Mutating a helical minibinder against a Panacea domain protein

The target is a Panacea domain-containing protein from Methanobrevibacter: MNFDKEKFKNVLHYIISECGFKENVEKRVMFNLLYFADFNFFELYESALTNESYRKVPGGPEPIHFDLAIKELKNEEKIEITTKRLSLGRVIYNYISLKEPSSEISKEELSLIDDVILQLSDMDFSQIREYSHGDMPLKAAENGEIIDYGFVFYRNPEYVKREYDDSDGVKIA

The starting design is a 79-residue minibinder: ERKDYEFVFEKLKKKLEKRLANVEDQIDEAEEDGSSDEEQEELEAEYEEVEEELEEAEENRERRERRRRKKEARKKKKK

The predicted pose of the binder on its target:
Amino acid sequence: MNFDKEKFKNVLHYIISECGFKENVEKRVMFNLLYFADFNFFELYESALTNESYRKVPGGPEPIHFDLAIKELKNEEKIEITTKRLSLGRVIYNYISLKEPSSEISKEELSLIDDVILQLSDMDFSQIREYSHGDMPLKAAENGEIIDYGFVFYRNPEYVKREYDDSDGVKIA
Amino acid sequence: ERKDYEFVFEKLKKKLEKRLANVEDQIDEAEEDGSSDEEQEELEAEYEEVEEELEEAEENRERRERRRRKKEARKKKKK
Repeated sequence: MNFDKEKFKNVLHYIISECGFKENVEKRVMFNLLYFADFNFFELYESALTNESYRKVPGGPEPIHFDLAIKELKNEEKIEITTKRLSLGRVIYNYISLKEPSSEISKEELSLIDDVILQLSDMDFSQIREYSHGDMPLKAAENGEIIDYGFVFYRNPEYVKREYDDSDGVKIA
Repeated sequence: ERKDYEFVFEKLKKKLEKRLANVEDQIDEAEEDGSSDEEQEELEAEYEEVEEELEEAEENRERRERRRRKKEARKKKKK
């Protein structure tokens, strides 16, 4: 069922537009931002934002349709790809938004995505990898395995996005 | 949905238990192969880490259940 490619592209383009200009927000950091957008949304709403599949690799959660989405956004002239060569032949990929992102993302979806960006977009790859590997869905996955969305409901307190304590503090009407 | 959380927890528990068994197998293989002390210590540290993750998962399940019972109790007390 139901990877929503157009929603994934819209969310990806939005994240690029909002924080892709930051030097630290390279391809591998972007993977993690997407992961938290999808998994935090699923925790909050018990429904899928994009329904993307994320594979656990040593660098963290890897969206399986990322390269496809980037290729399509570039072909649609919505983004540009920049590269930076490092020593030992490594290449860093960054993304620049060329057009305003879609208005097809709801207010609730944007609020969640903005919170992810606020919390995490200043982390470099080493920092965000350590952070994501502490999340229960990644802890439970083996390398190469698709990460299970349902495990967000068993996150340790520092990752929990549902406000049980605040909303449960109100007397039941 | 929410009433299916115990099914999801059993899935999580099984996956962590499988990971623990896999690490245990790696420890046994390392001992048979004569791997370095450092390698064996790393595997044993991983085993302890996965045990802690199982305990954390259970604690998080219990925390969630306590919150749910507290919410139900407030709902009944309002009457």

The binder lays two helices against a site that includes target Met136, Phe151, Phe153 and Tyr154. Nearby on the target are Lys139, the acidic Glu145 and Asp148, and an aspartate-rich loop following Tyr164. All structures and effects described here come from computer prediction, with nothing measured. Each round mutates the best design so far and is compared with it.

1. The first round changes binder lysine 18 to leucine and arginine 74 to glutamate. Lys18 grazes target Glu142, while Arg74 has no stable partner. The pair is predicted to be harmless but no help, so the starting design stays. Neither new residue holds a contact, which suggests these positions contribute little at this stage.

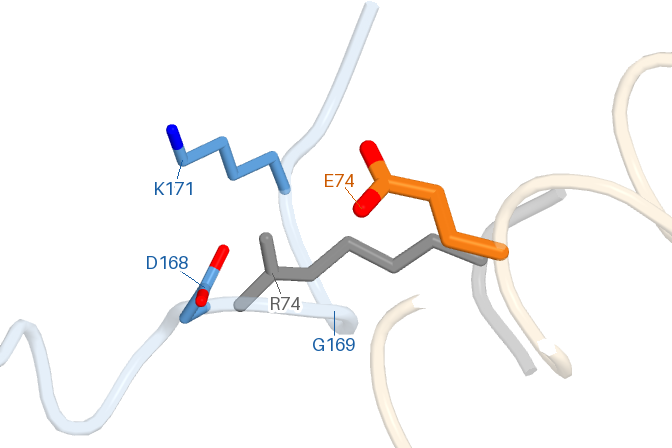
Arginine 74 to glutamate near target Asp168, Gly169 and Lys171, with the old binder overlaid on the new pose (old side chain gray, new orange, target blue). Here and below, any dashes link polar atoms that lie close in one sampled model; the text goes by what most predictions agree on, which may be fewer bonds.

2. Binder arginine 64 goes to lysine and arginine 74 to serine. Arg64 rests on target Phe153, close to the like charge of Arg162, and Arg74 is free. The variant scores about level with the starting design and is not kept. Its placement on the target is uncertain, so there are no contacts to interpret.

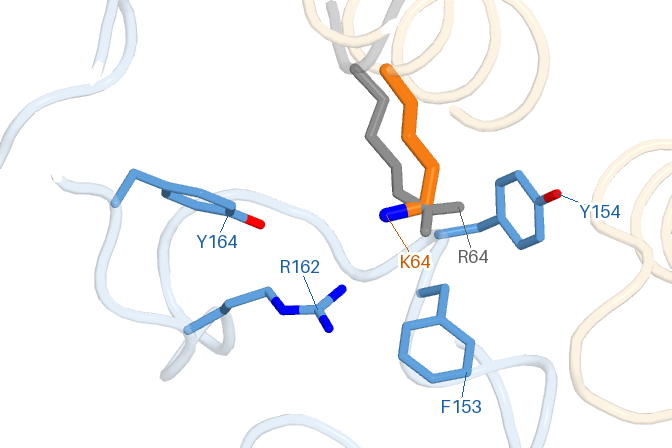
Arginine 64 to lysine, with target Phe153, Tyr154, Arg162 and Tyr164.

3. Next come binder glutamate 46 to asparagine and asparagine 60 to alanine. The first makes no lasting contact. Asn60 leans on target Tyr154 and hydrogen-bonds to Asn156 and the backbone of Tyr154 and Arg155. This pair is computed to be favorable and is carried forward. Ala60 keeps the ring contact, binder Arg64 gains a hydrogen bond to Tyr154, and Asn46 stays uninvolved. A small, helix-friendly residue may suit this spot better than a polar amide, though neither mutation is tried alone.

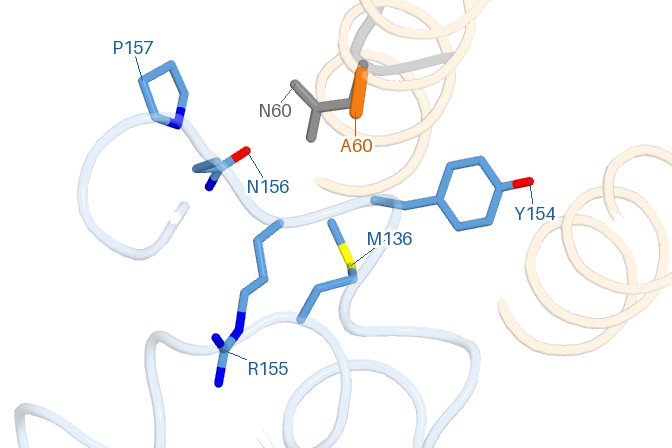
Asparagine 60 to alanine, with target Tyr154, Arg155 and Asn156.

4. This round takes binder glutamate 53 to isoleucine and arginine 64 to histidine. Glu53 lies against target Lys139, while Arg64 touches Phe153 and hydrogen-bonds to Tyr154. The result outperforms in silico by a wide margin and becomes the best design so far. Ile53 reaches both Met136 and Lys139, and His64 has no settled partner in this model. Binder Tyr5 and Arg19 gain hydrogen bonds to target Arg162 and the Ala140 backbone, respectively. Added nonpolar contact and less positive charge near Arg162 could both contribute.

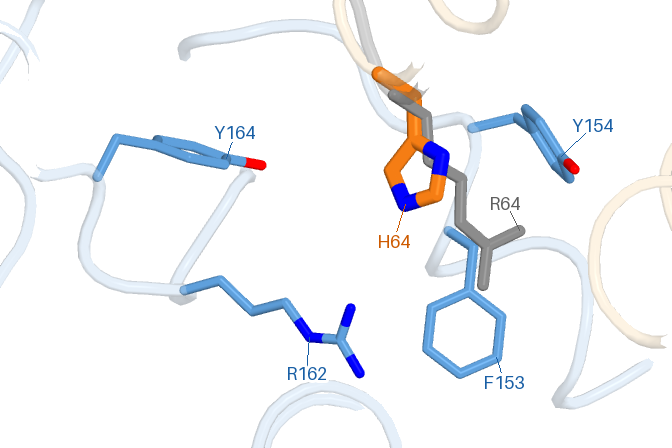
Arginine 64 to histidine, with target Phe153, Tyr154 and Arg162.

5. Binder leucine 12 becomes tyrosine, along with arginine 19 to methionine. Leu12 nestles among target Met136, Phe151 and Tyr154. Arg19 hydrogen-bonds to the backbone of Lys139 and Ala140 and lies along Glu142. The variant is predicted to bind far worse and is dropped. No reliable pose emerges, but tyrosine may be too bulky here, and methionine cannot donate arginine's hydrogen bonds.

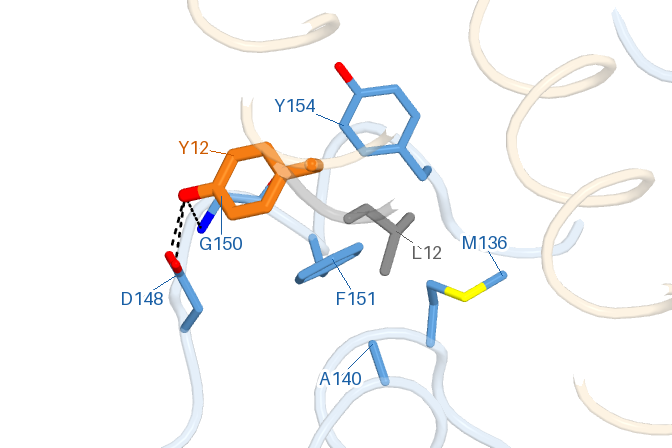
Leucine 12 to tyrosine, with target Met136, Phe151 and Tyr154.

6. Now binder arginine 19 goes to threonine and alanine 57 to glycine. Arg19 holds those same backbone bonds, and Ala57 just brushes target Met136 and Tyr154. The pair scores far below the best design so far, again without a trustworthy pose. Threonine is probably too short to replace arginine, and glycine tends to loosen a helix.

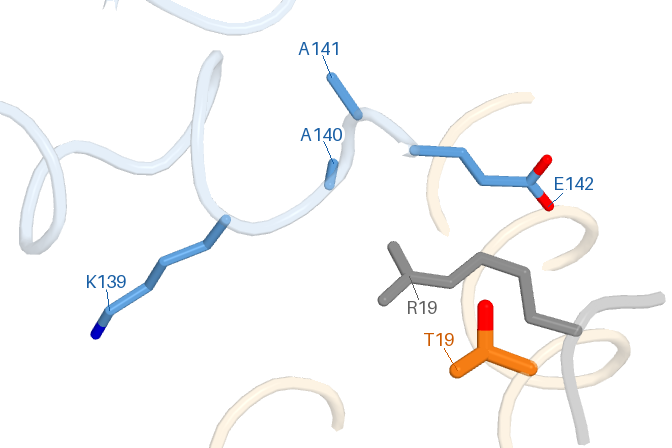
Arginine 19 to threonine, with target Lys139, Ala140 and Glu142.

7. The mutations are binder glutamate 56 to arginine and lysine 70 to arginine. Glu56 forms a salt bridge with target Lys139 and a hydrogen bond to Asn156, while Lys70 pairs with Asp166. The change is computed to be strongly unfavorable. Arg56 still touches Asn156 but brings positive charge next to Lys139, and Arg70 finds no regular partner. Trading attraction for repulsion is a likely cause, perhaps compounded by the lost Asp166 bridge.

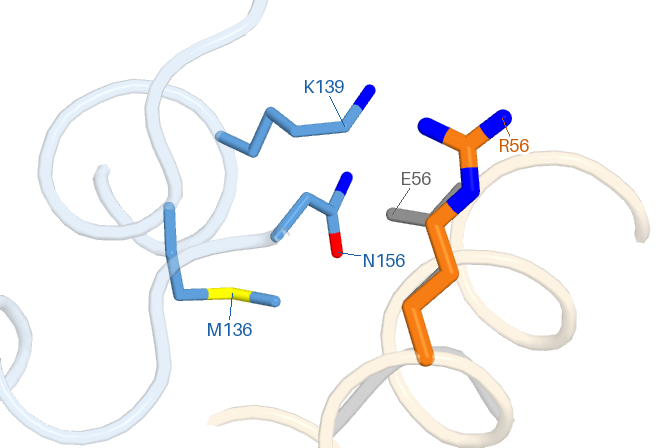
Glutamate 56 to arginine, with target Lys139 and Asn156.

8. Binder glutamate 1 changes to serine and tyrosine 5 to phenylalanine. Glu1 has no fixed contact. Tyr5 sits against target Phe153 and Glu46, hydrogen-bonds to Glu46 and Arg162, and shares a backbone hydrogen bond with Tyr154. The new design scores above its parent, and both mutations are kept. Phe5 retains the Phe153 contact and the backbone bond, so the hydroxyl looks dispensable. Ser1 skims target Glu46, where losing a negative charge may help, and binder Lys70 gains a hydrogen bond to the Asp165 backbone.

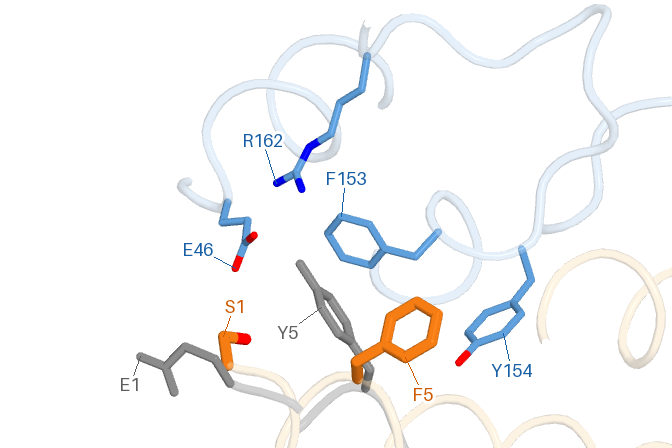
Tyrosine 5 to phenylalanine and glutamate 1 to serine, with target Glu46, Phe153, Tyr154 and Arg162.

9. This round pairs binder leucine 12 to glycine with lysine 77 to leucine. Leu12 contacts target Met136, Phe151 and Tyr154, whereas Lys77 has no partner. The variant underperforms badly in silico. Gly12 hardly reaches the two rings, and Leu77 remains free. The binder shifts, with its Leu16 settling on Ala140 and Phe151 while its Val8 leaves both rings. Removing leucine probably leaves a gap in the hydrophobic center of the interface.

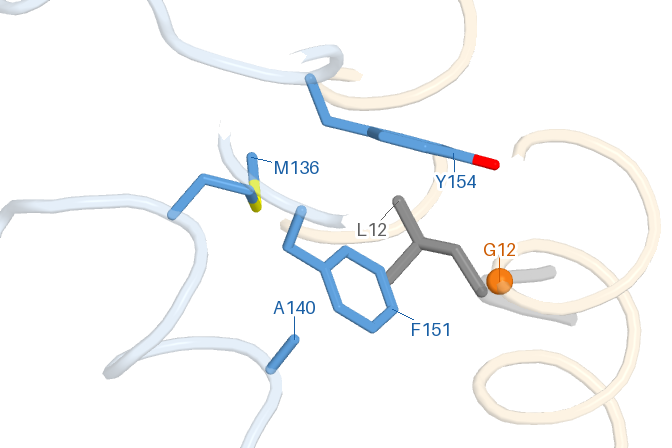
Leucine 12 to glycine, with target Met136, Phe151 and Tyr154.

10. Binder lysine 13 goes to aspartate and arginine 67 to glutamate. Lys13 holds no target contact, while Arg67 lies on target Tyr164 and forms a salt bridge with Asp166. Together they are predicted to be very harmful. Glu67 keeps Tyr164 but loses the bridge, and binder Lys70 lets go of Asp165. The acidic loop likely disfavors another carboxylate, although Asp13, still without a partner, could also weaken its helix.

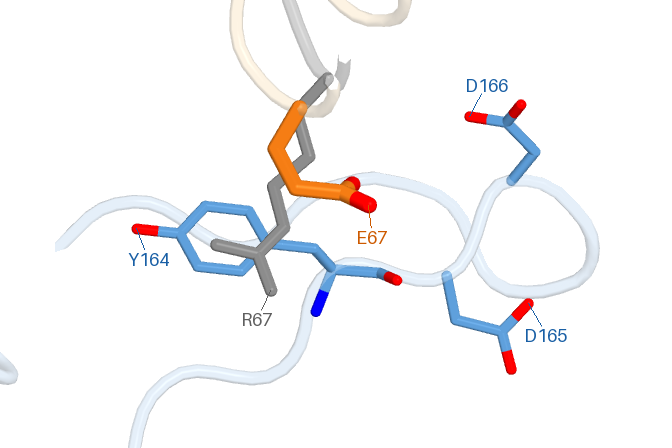
Arginine 67 to glutamate, with target Tyr164, Asp165 and Asp166.

11. Here binder leucine 16 becomes isoleucine, with alanine 57 to methionine. Leu16 lightly touches target Ala140, as Ala57 does Met136 and Tyr154. The outcome is computed to be unfavorable, so neither is kept. Ile16 sits more firmly on Ala140 and Met57 adds no real contact, while binder Lys70 and Arg74 lose their links to target Asp165. The local contacts do not explain the decline.

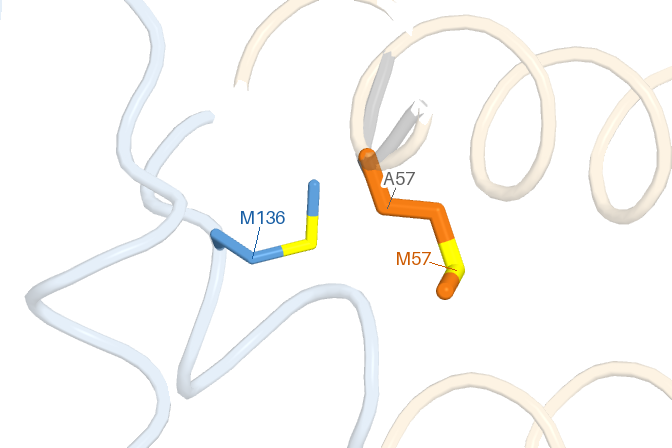
Alanine 57 to methionine, with target Met136.

12. The next pair is binder lysine 11 to arginine and alanine 57 to glutamate. Lys11 bridges to target Asp148 and rests on Phe151, and Ala57 sits at the fringe of Met136 and Tyr154. This variant is predicted to bind much worse. Both new residues reproduce the old contacts, leaving the cause unclear. A charge beside those hydrophobic groups may be costly, but all three replacements of Ala57 come with a second mutation.

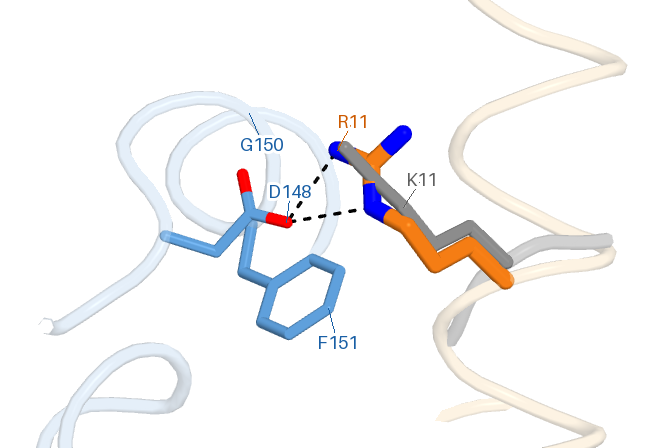
Lysine 11 to arginine, with target Asp148, Gly150 and Phe151.

13. Binder lysine 15 changes to glutamine and arginine 19 to tyrosine. Lys15 touches target Ala140 and Phe151 and pairs with Glu145, while Arg19 bonds to the Lys139 and Ala140 backbone beside Glu142. The design scores below the best design so far. Gln15 keeps Phe151 and hydrogen-bonds to the Ala140 backbone, Tyr19 retains only Glu142, and binder Asn22 gains a hydrogen bond to Glu142. These gains apparently fail to offset the lost salt bridge and arginine bonds.

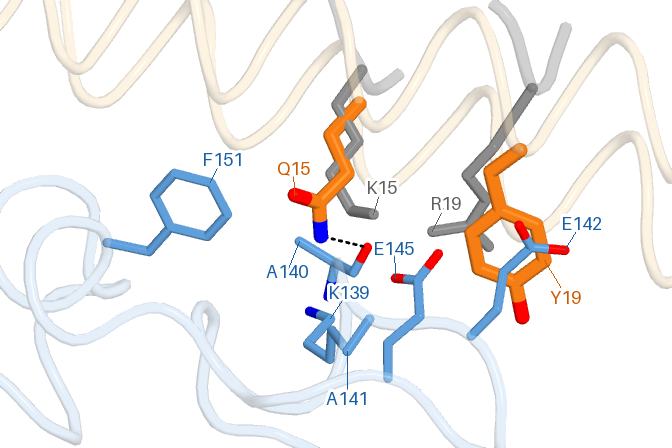
Lysine 15 to glutamine and arginine 19 to tyrosine, with target Lys139, Ala140, Glu142, Glu145 and Phe151.

14. This round combines binder phenylalanine 9 to valine with glutamate 56 to arginine. Phe9 presses against target Tyr154, and Glu56 engages Lys139 and Asn156. The combination underperforms heavily in silico and cannot be placed with confidence. As in round 7, repulsion from Lys139 is plausible, and the smaller valine may also cover Tyr154 poorly.

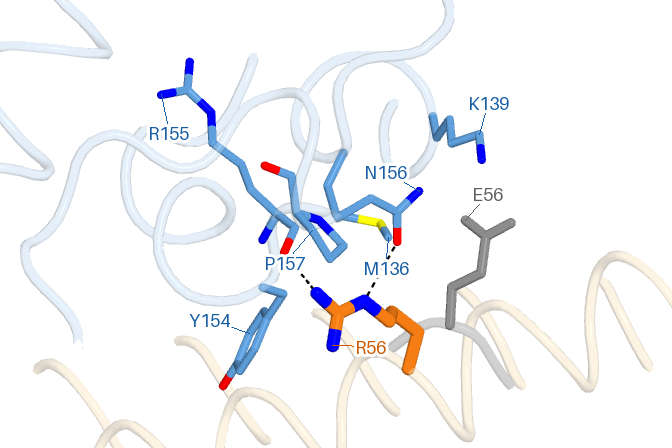
Glutamate 56 to arginine, with target Lys139, Tyr154 and Asn156.

15. Binder phenylalanine 5 goes to proline and lysine 70 to methionine. Phe5 contacts target Phe153 and has the backbone bond with Tyr154, while Lys70 hydrogen-bonds to the Asp165 backbone. The pair is predicted to be severely harmful. Pro5 keeps the backbone bond but loses Phe153, Met70 has no partner, and binder His64 loses a hydrogen bond it has by now formed to the Phe153 backbone. The missing ring, helix distortion by proline and the lost lysine could each matter.

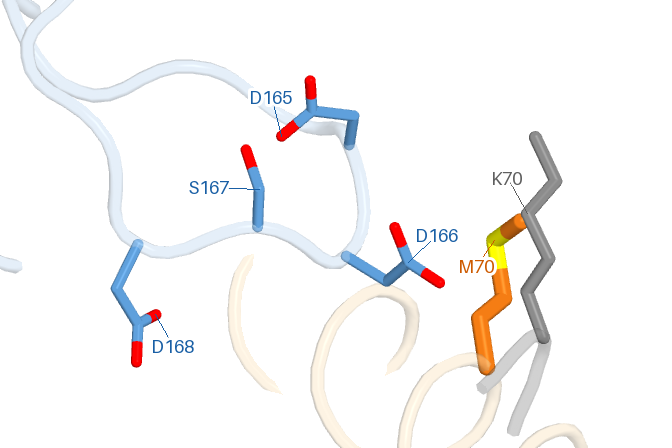
Lysine 70 to methionine, with target Asp165, Asp166, Ser167 and Asp168.

The best design overall comes from round 8 and carries Ser1, Phe5, Asn46, Ile53, Ala60 and His64. It scores far above the start, with a confidently predicted interface.

Its sequence is: SRKDFEFVFEKLKKKLEKRLANVEDQIDEAEEDGSSDEEQEELEANYEEVEEILEEAEEARERHERRRRKKEARKKKKK

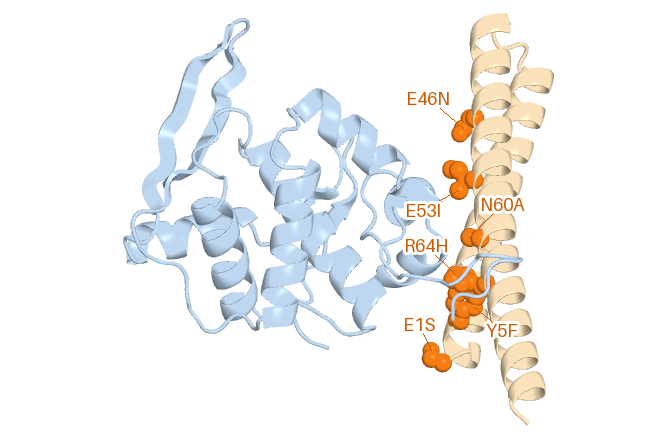
The final complex, with the target pale blue, the binder pale orange and side chains that differ from the start as orange spheres.

The predictions favor a binder that covers target Met136, Phe151, Phe153 and Tyr154 with well-fitted nonpolar side chains. That means aromatic rings at binder positions 5 and 9, medium aliphatic residues at 8, 12 and 53, and alanine at 57 and 60. Histidine suits position 64, beside target Phe153 and Tyr154.

Around that center, they favor complementary charges. Binder Lys11 and Lys15 meet target Asp148 and Glu145, Glu56 meets Lys139, and Arg19 reaches the backbone of Lys139 and Ala140. Binder Arg67, Lys70 and Arg74 face the acidic loop at Asp165 and Asp166.

Because the mutations come in pairs, these preferences are inferences. With that caveat, the predictions argue against glycine or a bulky ring at binder position 12, proline at 5, positive charge at 56, negative charge at 67, and replacing Arg19 or Ala57.